Client: How does a small binder grip a site where greasy side chains and an exposed stretch of backbone lie beside charged helical residues? My target is a cytoplasmic protein, or possibly one domain of it.

Target: MGLPFMNIQDAVLALFREEIPGYLDKHWQTVPLTLDSDLFDVPGDDLSDALQRFEICFNVDLSVVDWSKYFPWENTPVATKWFGPSRKDVEATRQPLTIKMFAESARAGKWLYD

Starting 70-residue minibinder: SAEEYLERRLPGIRVYIMEKDPEENGRSLLIFFNRKNGKPVIVDLQGRRPEDLSEEELEEIVEKVRPELQ

Computed backbone of the complex, before any changes:
């Protein structure tokens, strides 16, 4: 008779799965995202779209996020890239960015991982 | 529209719609926020579109979510 409730984790996961198609493995099958999926390897356009929609649909302000923790190479100044550590060394310092982190932040109504 | 009807019937509640591509056999979600406490309540439309819900169905949703938004 009535339409069911959905818990917040499932709703956030559904949003990321809608915005970010899964990777194709070497057998051309989609590998679906899970709550533990690390978003580091997601194409930037898909991730940007997912984050924008997440911010709107779940009313979480992402402007406060320190993105250098998750994408340190992309946030390294050009001069430092030329004379400093390699991309591999910089990326080894990164923290994972998982869908679960967004789900917990949606439950809290604010970003939890500064 | 569905969100305008729902917001009129649920004072102090903001309603967002997450729509999936209809060609992908996906789901649309109604996401209700009590602006005072920020706890979301989510209804799965199970493949139906919000514009396809009758006024009677929208009212059933209102009565279903109202106690959960307190």
């Amino acid at each position: 008779m009535g339409l069911p409730f959905m818990n917040i984790q499932d709703a956030v996961l559904a949003l990321f799965r809608e915005e970010i198609p899964g990777y194709l493995d070497k057998h051309w099958q989609t590998v679906p995202l899970t709550l533990d999926s690390d978003l580091f390897d997601v194409p930037g356009d898909d991730l940007s779209d997912a984050l924008q929609r997440f911010e709107i649909c779940f009313n979480v302000d992402l402007s406060v996020v320190d993105w250098s923790k998750y994408f340190p190479w992309e946030n390294t100044p050009v001069a430092t890239k030329w004379f400093g550590p390699s991309r591999k060394d910089v990326e080894a310092t990164r923290q994972p960015l998982t869908i679960k982190m967004f789900a917990e932040s949606a439950r809290a109504g604010k970003w939890l991982y500064d | 529209s569905a969100e305008e009807y729902l917001e009129r019937r649920l004072p102090g509640i903001r309603v967002y719609i997450m729509e999936k591509d209809p060609e992908e056999n996906g789901r649309s979600l109604l996401i209700f926020f009590n602006r005072k406490n920020g706890k979301p309540v989510i209804v799965d439309l199970q493949g139906r579109r919000p514009e396809d819900l009758s006024e009677e169905e929208l009212e059933e949703i209102v009565e279903k979510v109202r106690p959960e938004l307190q």

Consultant: It has to cover nonpolar surface while giving polar groups partners. Here the binder's third strand makes backbone hydrogen bonds to target Pro4 and Met6, its second helix lies against the same loop, and its first two strands meet the target's helices. Every structure and outcome here reflects a computed picture of the interface, not an experiment.

Client: Take Glu60Val with Lys64Leu, in the second helix. Glu60 grazes target Met1, and Lys64 rests against target Pro4 and Phe5.

Consultant: Predicted affinity falls, so the start remains the running best. The mutant has no reliable placement. Making two charged helix positions greasy may be unfavorable, but their effects cannot be separated.

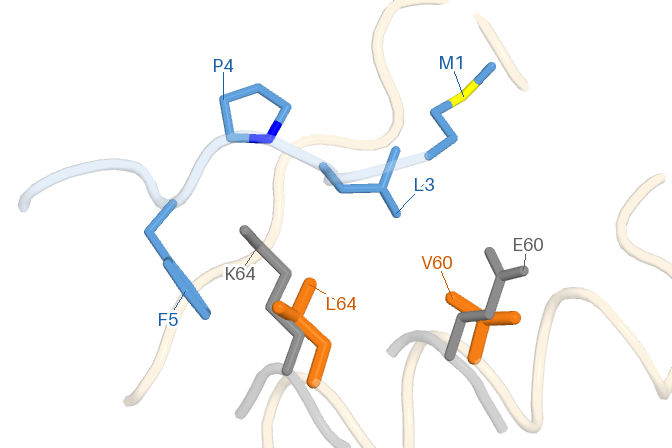
Lys64Leu and Glu60Val, with old side chains gray, new ones orange, and target Met1, Leu3, Pro4 and Phe5 blue. Each close-up shows one of several predicted models, with close polar atoms joined by dashes; the discussion ignores those that don't recur across predictions.

Client: What about Lys20Val with Leu45Phe? Lys20, on the first strand, contacts target Glu18, while Leu45, on the third, just reaches target Leu3.

Consultant: This mutant comes out ahead in the prediction and becomes the running best. Val20 still meets Glu18, and Phe45 settles against Leu3, perhaps because the ring reaches farther. The binder also shifts, bringing its Leu30 onto target Met6 and its Phe32 onto target Cys57 and Phe58, while losing a hydrogen bond to target Arg53. Neither substitution earns sole credit.

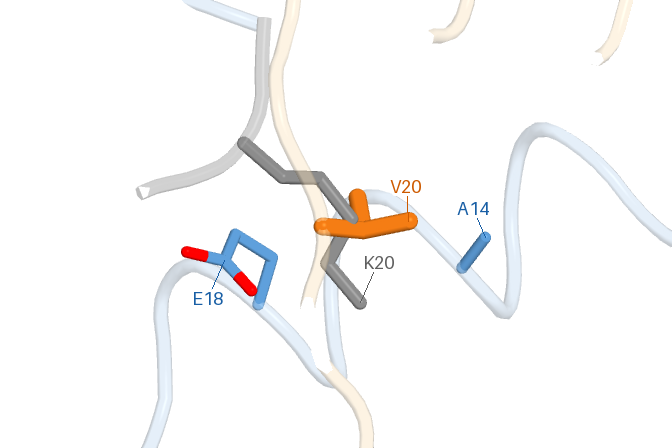
Lys20Val beside target Ala14 and Glu18.

Client: And Ile42Leu with Glu68Gly? Third-strand Ile42 pairs its backbone with target Met6 and nestles among Met6, Ile8 and Ala11. Second-helix Glu68 touches target Phe5.

Consultant: Predicted affinity falls sharply, and no dependable pose emerges. Leucine's different branching may fit poorly, or glycine may loosen the helix.

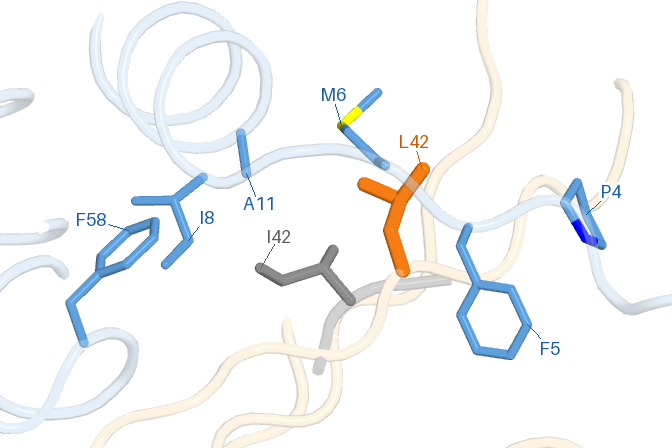
Ile42Leu laid onto the earlier pose, near target Met6, Ile8, Ala11 and Phe58.

Client: How about Val43Ile with Glu68Tyr? Both original residues touch target Phe5, and third-strand Val43 also meets target Leu3.

Consultant: The prediction is about level, so neither is kept. Ile43 adds target Pro4 and Tyr68 retains Phe5, while binder Lys39 loses target Ala108. The extra bulk brings no evident net benefit.

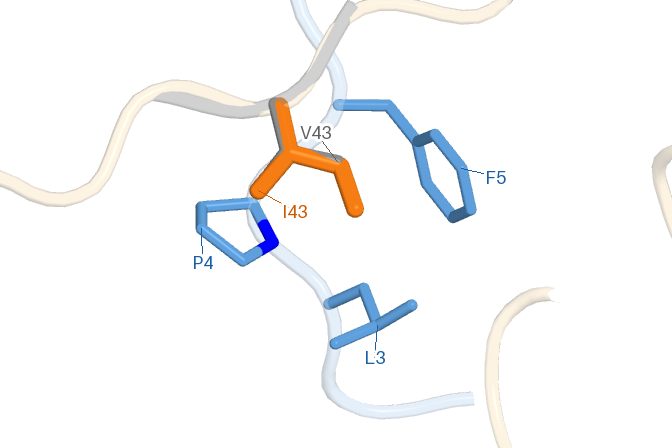
Val43Ile beside target Leu3, Pro4 and Phe5.

Client: Consider Ile42Trp with Phe45Val, changing the residue among target Met6, Ile8 and Ala11 and the ring against target Leu3.

Consultant: The pair comes out far behind in the prediction, without a trustworthy pose. Tryptophan could crowd its site, and valine could be too short to reach Leu3.

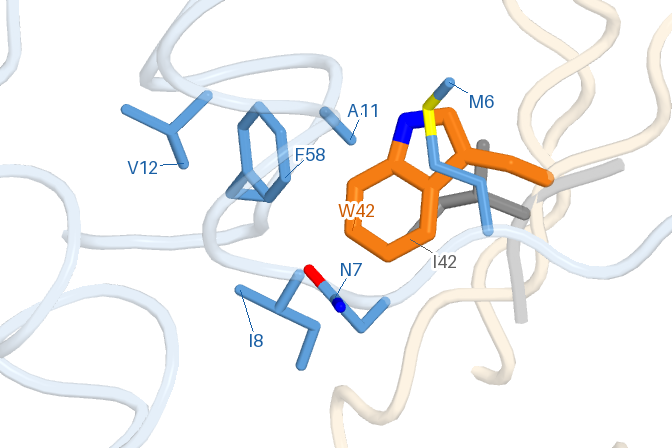
Ile42Trp laid onto the earlier pose, near target Met6, Ile8, Ala11 and Val12.

Client: What of Lys64Asn with Glu68Phe? In the running best, Lys64 touches target Leu3 and hydrogen-bonds to the backbone of target Met1. Glu68 lies against target Phe5.

Consultant: There is a large fall in predicted affinity, and the placement is uncertain. Asparagine, like leucine earlier, lacks lysine's reach and charged tip. That may matter, though both substitutions come with a partner.

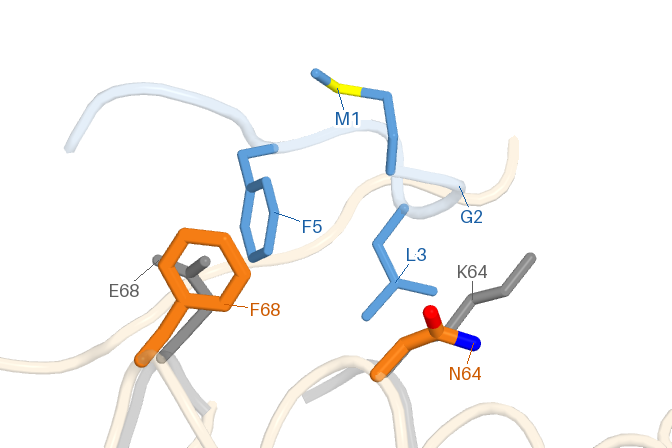
Lys64Asn and Glu68Phe near target Met1, Leu3 and Phe5.

Client: And Ile42Asp alone, where isoleucine meets target Met6, Ile8 and Ala11?

Consultant: Predicted affinity falls steeply. No convincing pose remains, but this time one substitution is responsible. Burying a carboxylate among nonpolar side chains probably strips away its water without offering a polar partner.

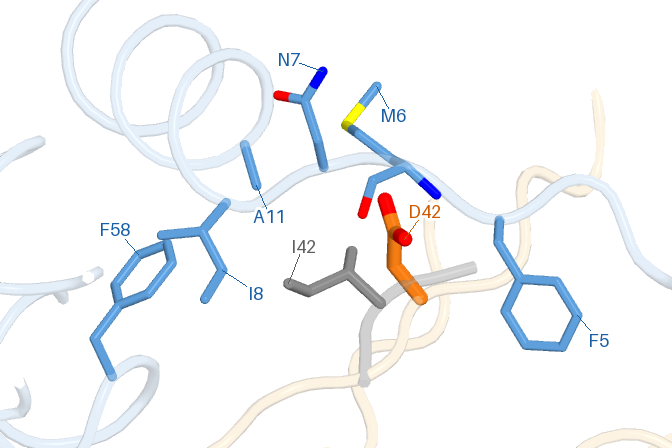
Ile42Asp laid onto the earlier pose, near target Met6, Ile8 and Ala11.

Client: Next is Glu19Phe with Phe32Tyr. First-strand Glu19 only brushes target Glu18, and second-strand Phe32 covers target Cys57 and Phe58.

Consultant: It comes out behind in the prediction. Phe19 still hardly meets the target, and Tyr32 keeps Phe58 but loses Cys57. Its hydroxyl may suit that nonpolar patch poorly. New contacts with target Met1, Leu3 and Pro4 apparently do not compensate.

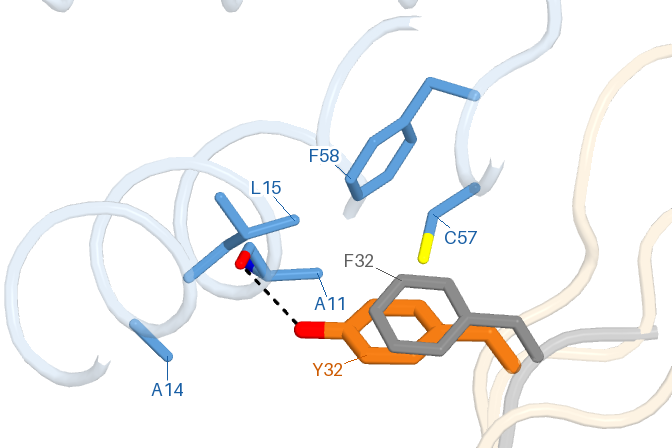
Phe32Tyr near target Leu15, Cys57 and Phe58.

Client: What does Glu19Asn do alone, given that glutamate's faint contact with target Glu18?

Consultant: Predicted affinity falls a long way, leaving no reliable pose. The contacts do not explain this. The binder's glutamate may support its own fold or charge balance.

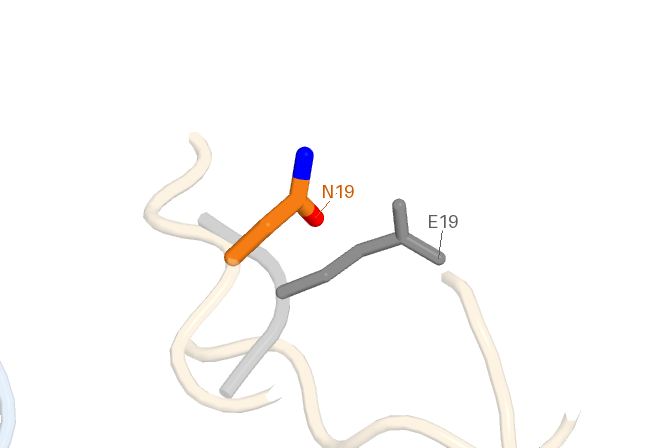
Glu19Asn, with no target residue close enough to draw.

Client: Take Lys39Arg with Val41Trp. Loop residue Lys39 touches target Ile8, Arg107 and Ala108, hydrogen-bonding to the Arg107 backbone. Third-strand Val41 meets target Phe5.

Consultant: The prediction puts this mutant far behind and cannot place it securely. Tryptophan may be too bulky beside Phe5, although arginine could contribute.

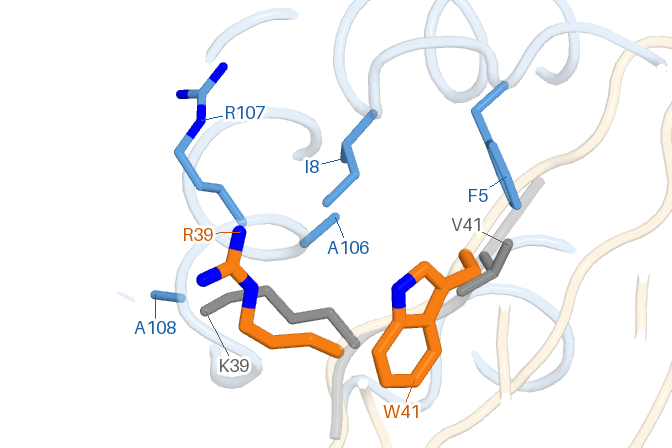
Lys39Arg and Val41Trp near target Phe5, Ile8, Arg107 and Ala108.

Client: And Phe45Tyr alone, on the ring that meets target Leu3?

Consultant: Predicted affinity falls heavily, with no dependable pose. Only a hydroxyl is added, which suggests that a polar tip is costly in this greasy spot.

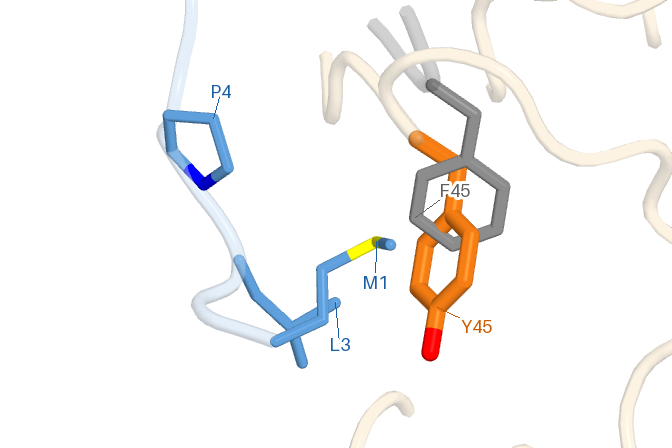
Phe45Tyr beside target Met1, Leu3 and Pro4.

Client: How about Tyr16Val with Pro22Arg, both in the first strand? Tyr16 leans on target Ile56, and Pro22 has no consistent target contact.

Consultant: Predicted affinity rises, and both join the running best. Val16 keeps Ile56, while Arg22 skims target Met6 and Ala14. Binder Arg14 replaces binder Asn34 in bonding to the Ile56 backbone, and binder Met18 gains target Glu19 and Arg53. Valine suits strands and losing proline frees a backbone amide, so a better-formed strand is plausible.

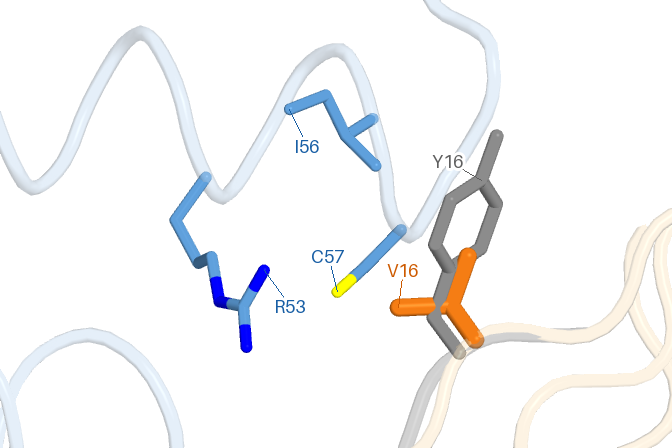
Tyr16Val beside target Arg53, Ile56 and Cys57.

Client: What about Phe32Trp with Lys36His? Phe32 sits on target Cys57 and Phe58, and loop residue Lys36 grazes target Asn59.

Consultant: This mutant lands far behind in the prediction. No pose is secure enough to inspect, but the larger ring may not fit where phenylalanine does. Histidine's share is unknown.

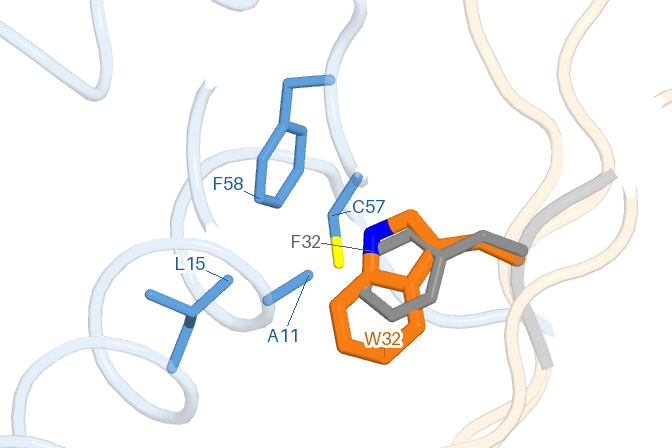
Phe32Trp near target Ala11, Leu15, Cys57 and Phe58.

Client: And Lys36Gln with Ile42Met? Lys36 has that light touch on target Asn59, and Ile42 sits among target Met6, Ile8 and Ala11.

Consultant: Predicted affinity falls greatly. Gln36 has no lasting contact, yet Met42 keeps the backbone bond and the same neighbors, so the contacts hardly explain the drop. Flexible methionine may brace the strand less well than branched isoleucine.

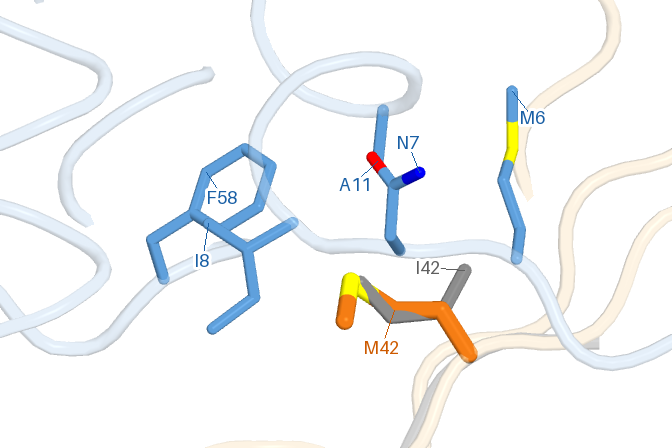
Ile42Met among target Met6, Ile8, Ala11 and Phe58.

Client: Suppose Phe32Tyr and Phe45Tyr come together, changing the ring on target Cys57 and Phe58 and the ring by target Leu3.

Consultant: Together they come out far behind in the prediction. Tyr32 holds both neighbors, but Tyr45 has no steady contact, and binder Pro40 loses target Phe58. Given its effect alone, Phe45Tyr could account for much of this.

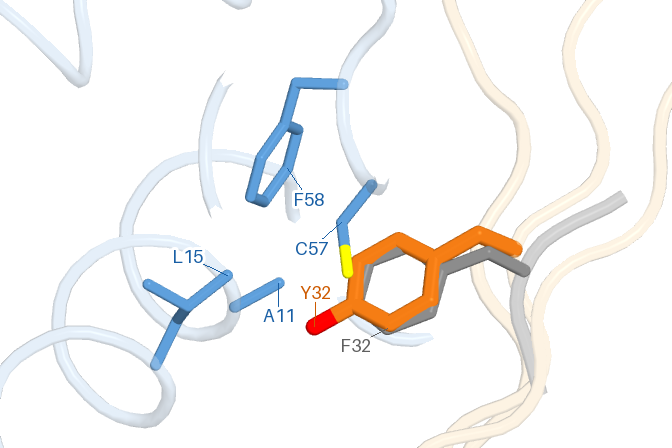
Phe32Tyr beside target Ala11, Leu15, Cys57 and Phe58.

Client: What does Lys39Pro do? That loop lysine now touches target Ile8 and Arg107.

Consultant: Predicted affinity rises, making this the running best. Pro39 keeps only Ile8, so added contact is not the explanation. Proline may stiffen the loop usefully, or removing a positive charge near Arg107 may help.

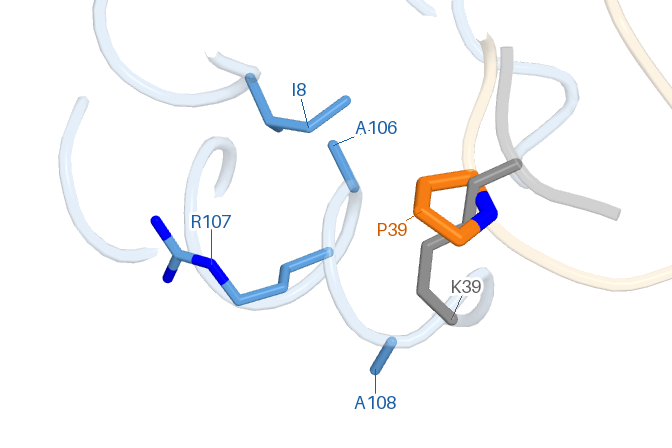
Lys39Pro near target Ile8, Ala106, Arg107 and Ala108.

Client: Consider Val16Thr with Glu57Phe. Val16 contacts target Ile56 and Cys57, while the binder's Glu57, in the second helix, just reaches target Met1.

Consultant: The pair comes out ahead in the prediction and is carried forward. Thr16 only brushes target Arg53, Ile56 and Cys57, and binder Phe57 has no stable target contact. Elsewhere, binder Val43 and Phe45 gain target Pro4, and binder Lys64 bonds to the Met1 backbone. The benefit may be indirect, through better seating against that loop.

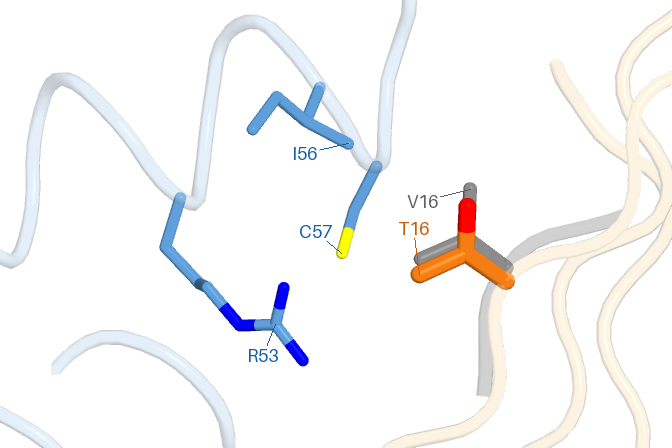
Val16Thr beside target Arg53, Ile56 and Cys57.

Client: And Leu30Arg with Asn34Met, on the second strand? Leu30 touches target Met6, and Asn34 hydrogen-bonds to the backbone of target Cys57.

Consultant: Predicted affinity falls, so the running best stands. The binder adopts a different pose, with Arg30 on target Pro43 and Gly44, and Met34 on target Trp67, Phe71, Glu74 and Asn75. Charging a greasy contact and removing a hydrogen-bonding group may disfavor the original site.

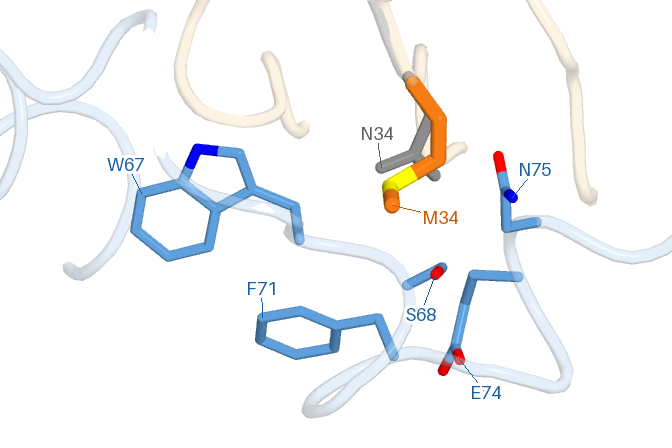
Asn34Met, with the old binder laid onto the new pose, near target Trp67, Phe71, Glu74 and Asn75.

Client: Which design ranks highest overall?

Consultant: The one carrying Tyr16Thr, Lys20Val, Pro22Arg, Lys39Pro, Leu45Phe and Glu57Phe. It comes out far ahead of the start in the prediction, with a confidently modelled interface.

Its sequence: SAEEYLERRLPGIRVTIMEVDREENGRSLLIFFNRKNGPPVIVDFQGRRPEDLSEEFLEEIVEKVRPELQ

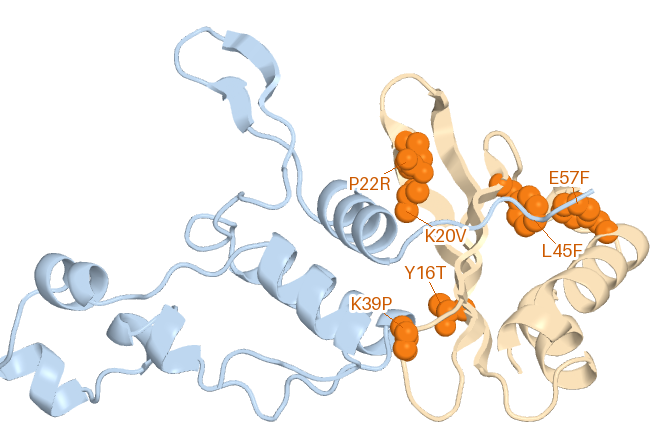
The whole final complex, with the target pale blue, the binder pale orange, and side chains that differ from the start as orange spheres.

Client: So what does this target want from a binder?

Consultant: The predictions favor a strand whose Ile42 and Asp44 pair with the backbone of target Met6 and Pro4. Position 42 does best as isoleucine, flanked by compact nonpolar residues. Binder Phe45 and the long Lys64 help cover the target's opening loop, while binder Leu30 covers Met6.

On the target's helices, they favor binder Phe32 against Cys57 and Phe58, binder Asn34 bonding to the Cys57 backbone, and binder Pro39 beside Ile8. At the charged edge, binder Glu23 and Arg27 form modelled salt bridges with target Arg17 and Glu18, respectively.

The clearest things to avoid in the binder are aspartate at 42, a ring hydroxyl at 45 and asparagine at 19. Less certainly, because those substitutions come in pairs, the predictions also disfavor larger rings at 32, tryptophan at 41, arginine at 30 and replacing Lys64.